Biochemist: The target is a bacterial protein annotated as a large polyvalent protein-associated domain-containing protein, and we may be seeing just one domain.

Target sequence: MDDILNKDERFRYMLLDRMRTDCEYYLGNGGRNARELWAGDEQLQIEYMVALYNSFDEDSKPQWLTLDEIYEFKELMCDNSYK

Starting nanobody, the binder: QVQLQESGGGLVQAGGSLTLSCAVSGLNIRTSRMGWFRQAPGKEREFVAAIQGVRDRTYYTDSVKGRFTISRDNAKNTVFLQMNSLKPEDTAVYYCAAAPYRLRIVEISLSEVDYWGQGTQVTVSS

The two are predicted to dock like this:
């Protein structure tokens, strides 16, 4: 966790965007396969995304992802009724 | 095997109401964009309404806003279209459609549809 948060802002933006894309694929055509997630695990994926999102100052938050949308991913990906 | 089965179509007078249902098997509607399209004779199939996910996000084409309501019952894996204040121009075959989850985008384009129902006829008499 801490080593990704210590990366520069460009790296953290690109990683968060990659993780968002991984979640969409996982839920869409990716067959809910955790191997498609950067973190390899649904719970861990969400933990990293929340940490990355919160690592940005308020005026630097990404325009393409909100914290509520990360929690939407959590509900859709981590609900045991799908396992 | 994914199957989408529409029901509830029929003949109704202008100003009337009708509820369409789409029973889904082989696909969990909670994680898909589910929607309705319609096709009038001689016209292209057009988007009507869609609903996505646990946030109950909905999107409607302009001509039905305020008159139609899309909803779902996740336990029955069923999607509904409540149609009120029906007009003759609503006459069409209505199709249930399923498309993959998308963040923020609820509207479904024709090219995104993975699965279609067989259609149910709605006829609105003047």

With each chain numbered sequentially, without an antibody scheme, where is the site?

Structural biologist: It is mostly helical, around target R20 to G28 and D68 to L76, with the Q63 to T66 loop and Y82 alongside. Acidic side chains mix with hydrophobic ones. All structures and binding changes here are computed, with nothing measured at the bench. Each variant is built on, and compared with, the best so far, our working design.

Biochemist: Does Y101L, in the binder's CDR3, reduce affinity for the target?

Structural biologist: Yes, the predicted drop is large. The tyrosine rests against target L27, F73 and L76 and hydrogen-bonds to E72. With leucine, no reliable pose emerges. It keeps the hydrophobicity but presumably lacks the ring's reach and breadth.

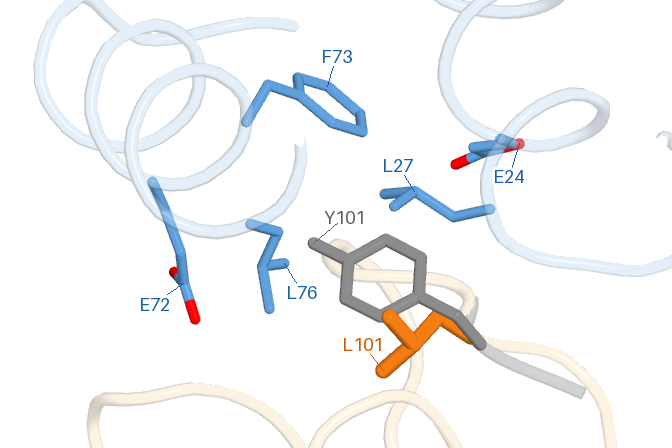
Y101L near target L27, E72, F73 and L76, with the old side chain gray, the new one orange and target residues blue. Dashes in these pictures mark polar contacts in a single prediction; some don't hold up in repeat predictions, and the text doesn't count them.

Biochemist: Are L103R and R104K, also in CDR3, likely to make the binder stickier?

Structural biologist: No, likely far less sticky, with an uncertain pose. Binder L103 lies against target R20, E24, E69 and F73, and its backbone hydrogen-bonds to E24. Binder R104 touches target W64, salt-bridges to E69 and hydrogen-bonds to the Q63 backbone. Charge beside target F73 could be costly, as could losing arginine's forked tip, but the pair doesn't separate these.

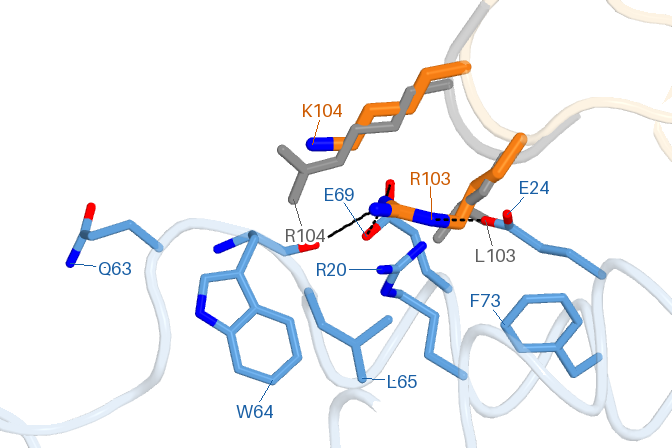
L103R and R104K near target R20, E24, Q63, W64, E69 and F73.

Biochemist: Good or bad for binding: R57Q, in CDR2?

Structural biologist: Neither, by prediction, so R57 stays. Its salt bridge to target E72 goes, and glutamine finds no lasting partner. Binder R55 also loses its bridge to target D68, while binder V54 gains a backbone hydrogen bond to target E72. The R57 bridge seems dispensable.

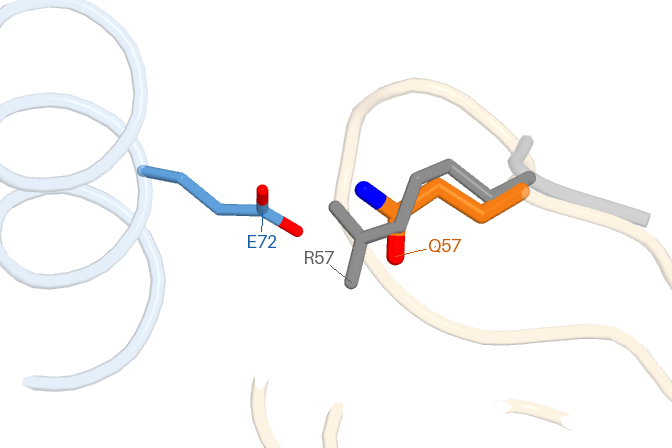
R57Q beside target E72.

Biochemist: Suppose someone swapped in P100S, in CDR3. Would that be an upgrade?

Structural biologist: No, a large predicted downgrade. The proline sits against target G28 and N29, and the serine variant can't be placed with confidence. A hydroxyl may fit poorly there, or the loop may change shape.

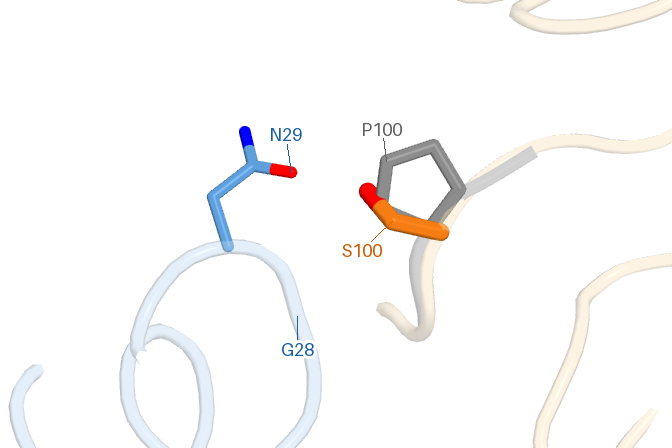
P100S beside target G28 and N29.

Biochemist: Does L103P reduce affinity?

Structural biologist: Yes, sharply in the prediction, and the pose becomes unreliable. Proline has no backbone NH to donate and restricts the loop's shape. It could disrupt both the backbone bond to target E24 and leucine's contact with F73.

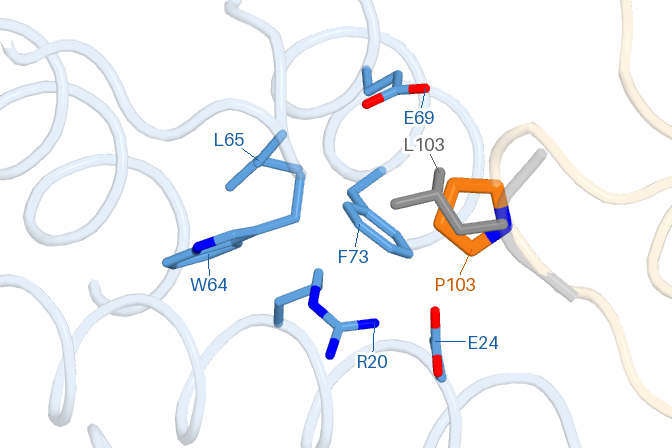
L103P near target R20, E24, E69 and F73.

Biochemist: Is R102Y, in CDR3, likely to make it stickier?

Structural biologist: No, likely much less sticky, with no dependable pose. The arginine only grazes target E24, so direct contacts don't explain it. Its charge or its influence on the loop might matter.

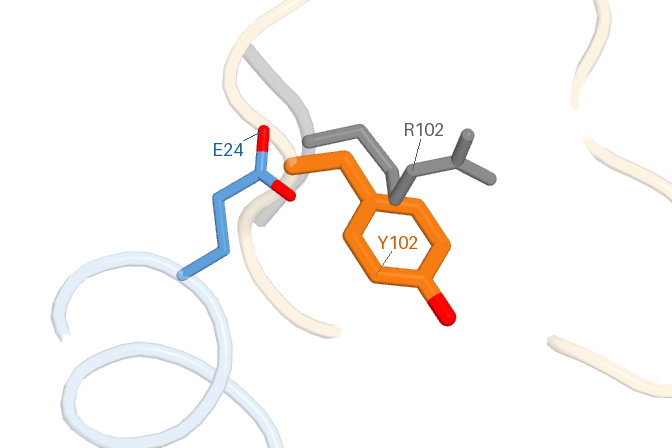
R102Y beside target E24.

Biochemist: R104T alone: good or bad?

Structural biologist: Predicted to be very bad, and the binder's placement is in doubt. Threonine is short and uncharged, so it probably cannot replace arginine's links to target Q63, W64 and E69. This time position 104 alone accounts for the loss.

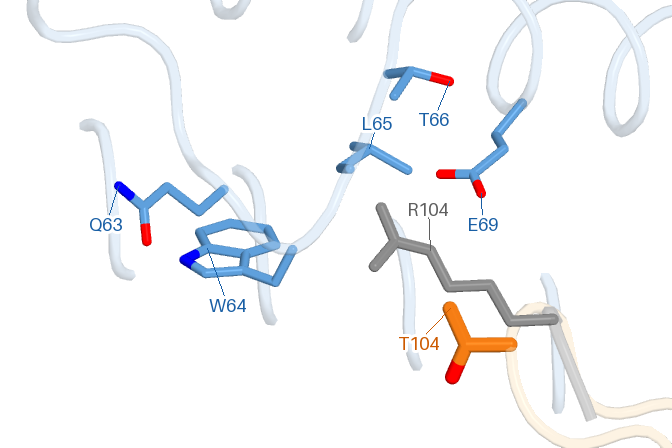
R104T near target Q63, W64 and E69.

Biochemist: Would Y101I be an upgrade?

Structural biologist: No, a steep computed downgrade, without a trustworthy pose. Like leucine, isoleucine lacks both the ring that covers target L27, F73 and L76 and the hydroxyl that meets E72. Hydrophobicity alone appears insufficient.

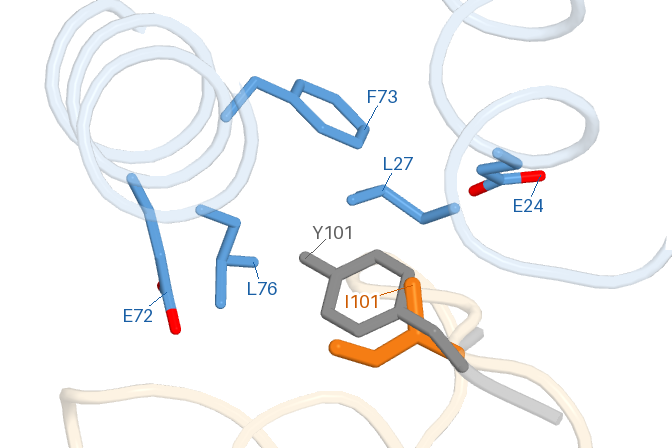
Y101I near target L27, E72, F73 and L76.

Biochemist: Does N28R, in CDR1, together with R104S reduce affinity?

Structural biologist: Yes, a large loss is predicted, and the pose is unresolved. Binder N28 only brushes target Y82, whereas serine at 104 gives up the charge that pairs with target E69. Given R104T, that could suffice, so we learn little about N28R.

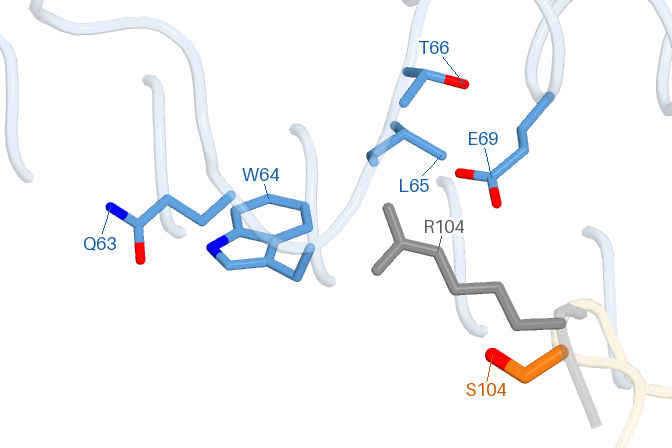
R104S near target Q63, W64 and E69.

Biochemist: Are L103P and R104E together likely to be stickier?

Structural biologist: No, likely far less so, with no credible pose. Proline is already unfavorable alone, and glutamate would put a negative charge where arginine pairs with target E69. Repulsion is plausible, though its share is unknown.

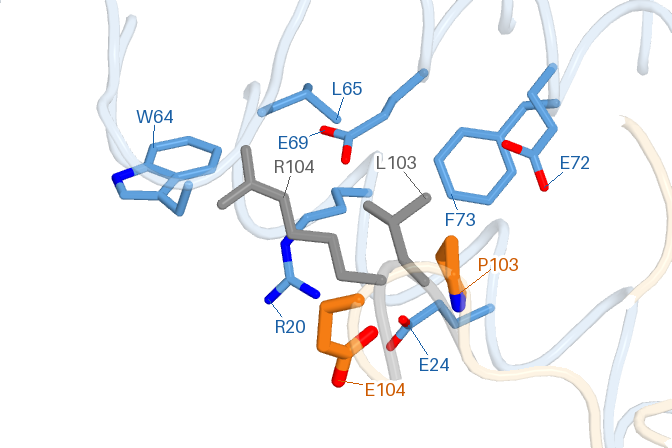
L103P and R104E, laid onto the earlier design's pose, near target E24, W64, E69 and F73.

Biochemist: Good or bad: P100G?

Structural biologist: Good, according to the prediction, and it joins the working design. Glycine makes only slight contact with target G28 and N29. Binder T31 now reaches target L27, while binder R104 loses its packing on target E69 but keeps the salt bridge. Since serine fares so poorly, having no side chain may be what lets the loop settle.

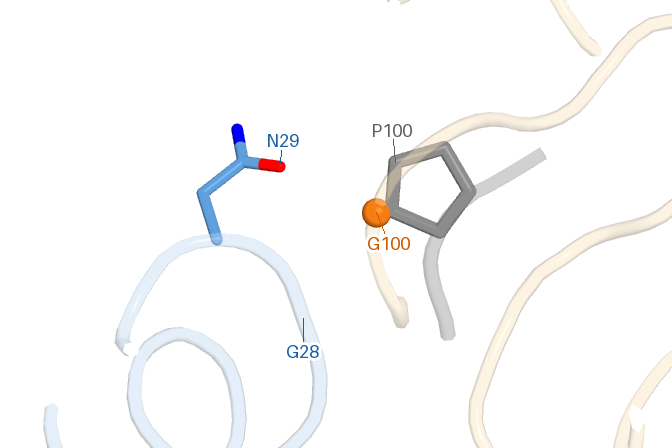
P100G beside target G28 and N29.

Biochemist: Suppose we swap in T31S, in CDR1. An upgrade?

Structural biologist: No, a predicted downgrade. Threonine touches target L27, while serine lies against Y82 instead. Binder Y101 also loses contact with target E24, though binder R104 regains its packing on target E69. Threonine's methyl may help seat this edge of the interface.

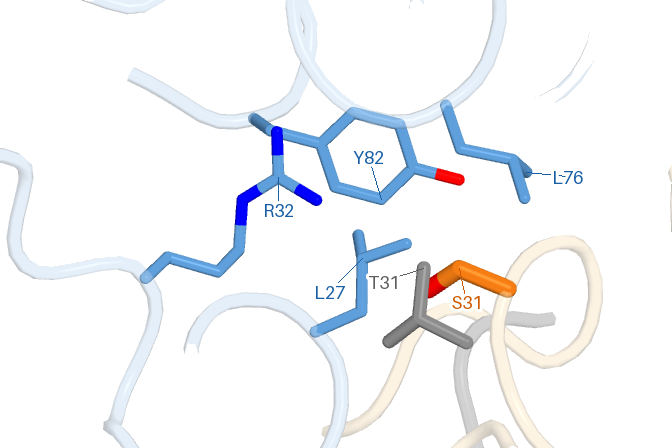
T31S near target L27 and Y82.

Biochemist: Do G53A and R57F, both in CDR2, reduce affinity?

Structural biologist: Yes, the expected loss is large. Binder G53 skims target E72 and binder R57 salt-bridges to it, but neither replacement holds a contact. Binder T31 and V54 also come away from target L27 and E75, respectively. As R57Q is tolerated, I suspect added bulk more than the missing bridge, but can't say at which position.

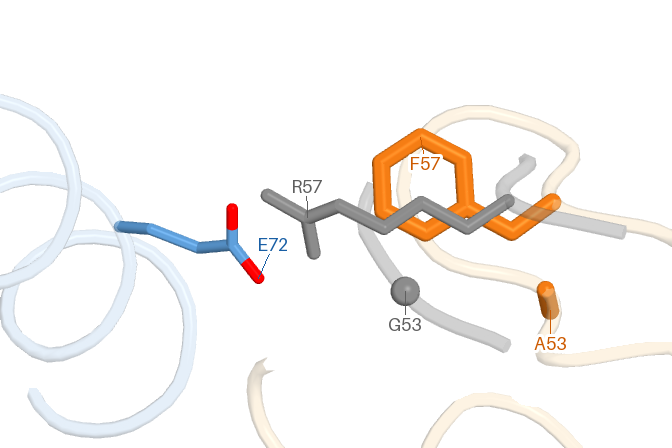
G53A and R57F beside target E72.

Biochemist: Is R57V with R104M likely to make it stickier?

Structural biologist: No, likely much less sticky, and the pose is doubtful. The arginines that pair with target E72 and E69 both go. Methionine is long but offers neither a salt bridge nor a side-chain hydrogen-bond donor. Earlier variants make 104 the likelier cause, without proving it.

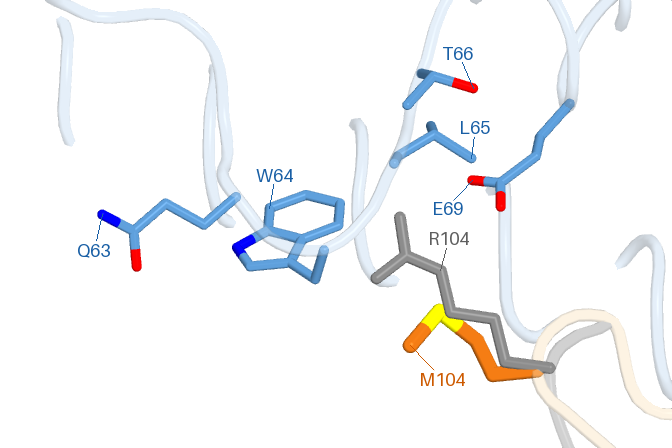
R104M near target Q63, W64 and E69.

Biochemist: What about R102S with V106R, in CDR3: good or bad?

Structural biologist: Very bad, as modelled. Serine grazes target E24 much as arginine does, and neither residue at 106 has a consistent contact. Binder R55 loses a salt bridge with target E72, but the contacts hardly explain so large a drop.

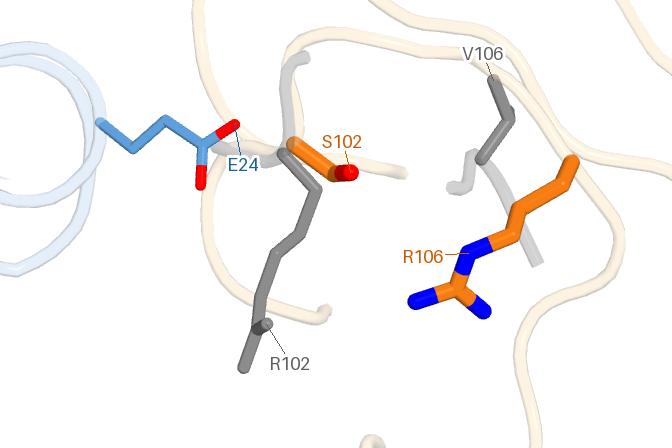
R102S and V106R, with target E24.

Biochemist: Would R30L, in CDR1, plus L103F be an upgrade?

Structural biologist: Yes, a predicted upgrade, and both are carried forward. Binder L30 leans on target Y82, as the arginine does. Binder F103 keeps the backbone bond to target E24 and the contacts with E24, E69 and F73, and adds R20 and L65. The ring may fill that space better, though neither change is tested alone.

Meanwhile, binder R55 moves its salt bridge from target E72 to E75, and binder R104 gains a hydrogen bond to the target W64 backbone. Binder T31 leaves target L27, and binder Y101 loses its hydrogen bond to target E72, so neither contact looks essential.

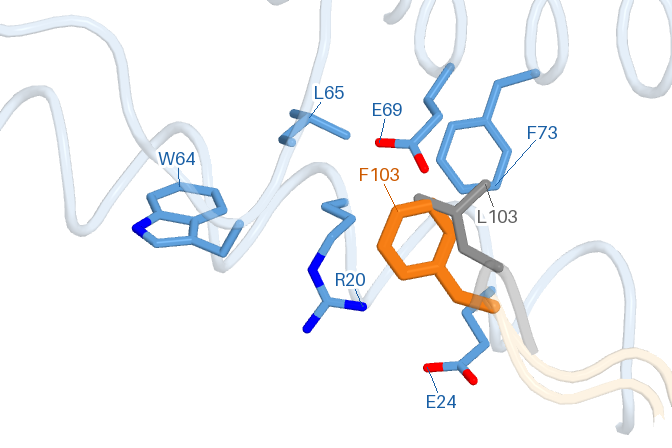
L103F near target R20, E24, L65, E69 and F73.

Biochemist: Do T31S and F103T together reduce affinity?

Structural biologist: Yes, predicted affinity falls. Threonine at 103 adds hydrogen bonds to target R20 and E24 but loses the packing against L65 and E24, and position 31 shifts from target Y82 to L27. New polar links to target D68 and E72 don't rescue it. Filling space may count for more, although T31S is unfavorable by itself and could contribute.

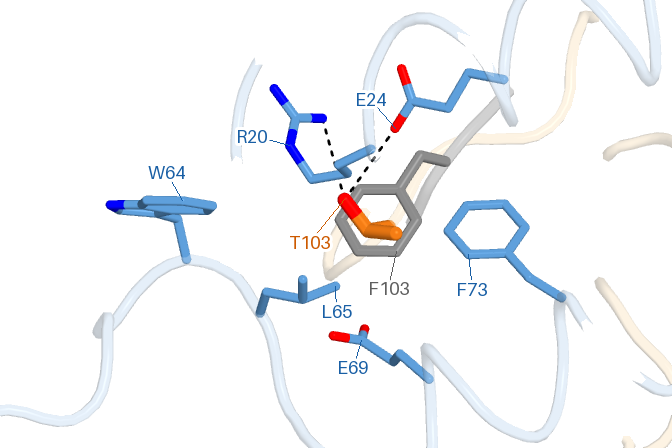
F103T near target R20, E24, L65, E69 and F73.

Biochemist: Is V54T, in CDR2, likely to make the binder stickier?

Structural biologist: Yes, likely stickier, so the working design takes it. Valine sits against target E72, E75, L76 and Y82. Threonine still touches L76 and Y82, and now hydrogen-bonds to E75 and, through the backbone, to E72. Binder R55 gains a backbone bond to target E72 too. A similar shape with a hydroxyl seems to suit this part acidic, part hydrophobic spot.

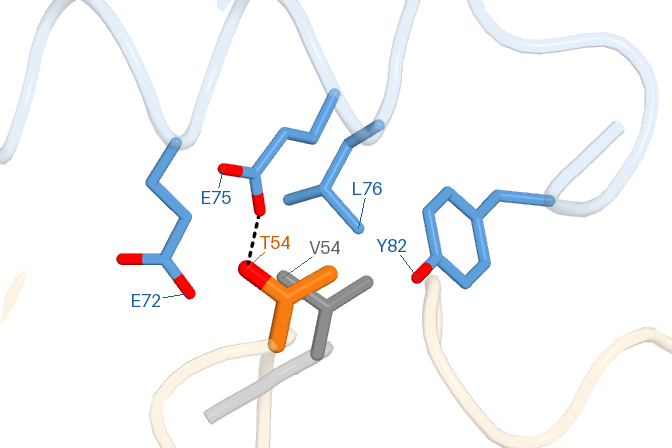
V54T near target E72, E75, L76 and Y82.

Biochemist: Good or bad for binding: R55H, in CDR2?

Structural biologist: Bad, by a wide predicted margin. Arginine salt-bridges to target D68 and E75, and both lies against and backbone-bonds to E72. Histidine, shorter and mostly neutral, only brushes D68 and E72. New packing by binder N28 on target Y82 and binder T54 on target E75 apparently can't compensate.

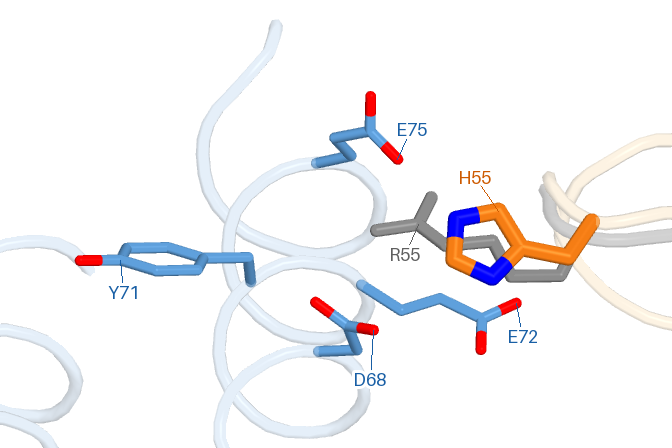
R55H near target D68, E72 and E75.

Biochemist: Which design comes out best overall?

Structural biologist: The one carrying R30L, V54T, P100G and L103F. It is predicted to bind far better than the start, and its modelled interface is confident.

Final sequence: QVQLQESGGGLVQAGGSLTLSCAVSGLNILTSRMGWFRQAPGKEREFVAAIQGTRDRTYYTDSVKGRFTISRDNAKNTVFLQMNSLKPEDTAVYYCAAAGYRFRIVEISLSEVDYWGQGTQVTVSS

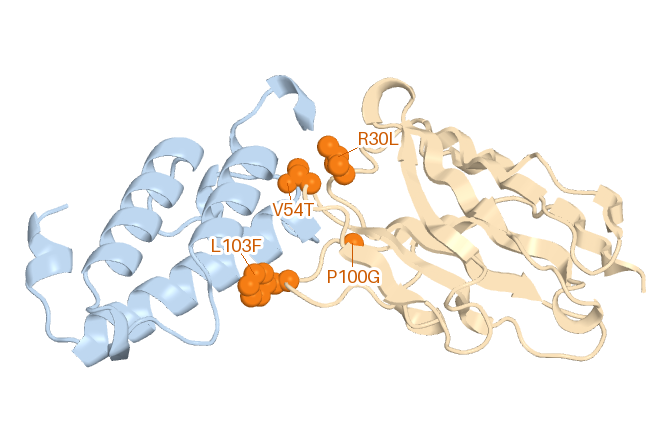
The whole final complex, with the target pale blue, the binder pale orange and side chains that differ from the start as orange spheres.

Biochemist: So what does this target want from a binder?

Structural biologist: The predictions favor a hydrophobic center flanked by arginines. Binder Y101 lays a ring over target L27, F73 and L76. Position 103 seems to suit a large hydrophobic side chain such as phenylalanine, reaching target L65 and F73 while its backbone bonds to E24. Binder R104 pairs with target E69 and binder R55 with target D68 and E75, whereas the charge at binder 57 looks optional. Threonine at binder 54 serves both target E75 and L76, glycine is preferred at binder 100, and binder N28 and L30 meet target Y82.

The predictions argue against leucine or isoleucine at binder 101, proline at 103, serine at 31 or 100, and short or uncharged replacements for R55 and R104. They also favor keeping binder R102, despite how little of the target it touches.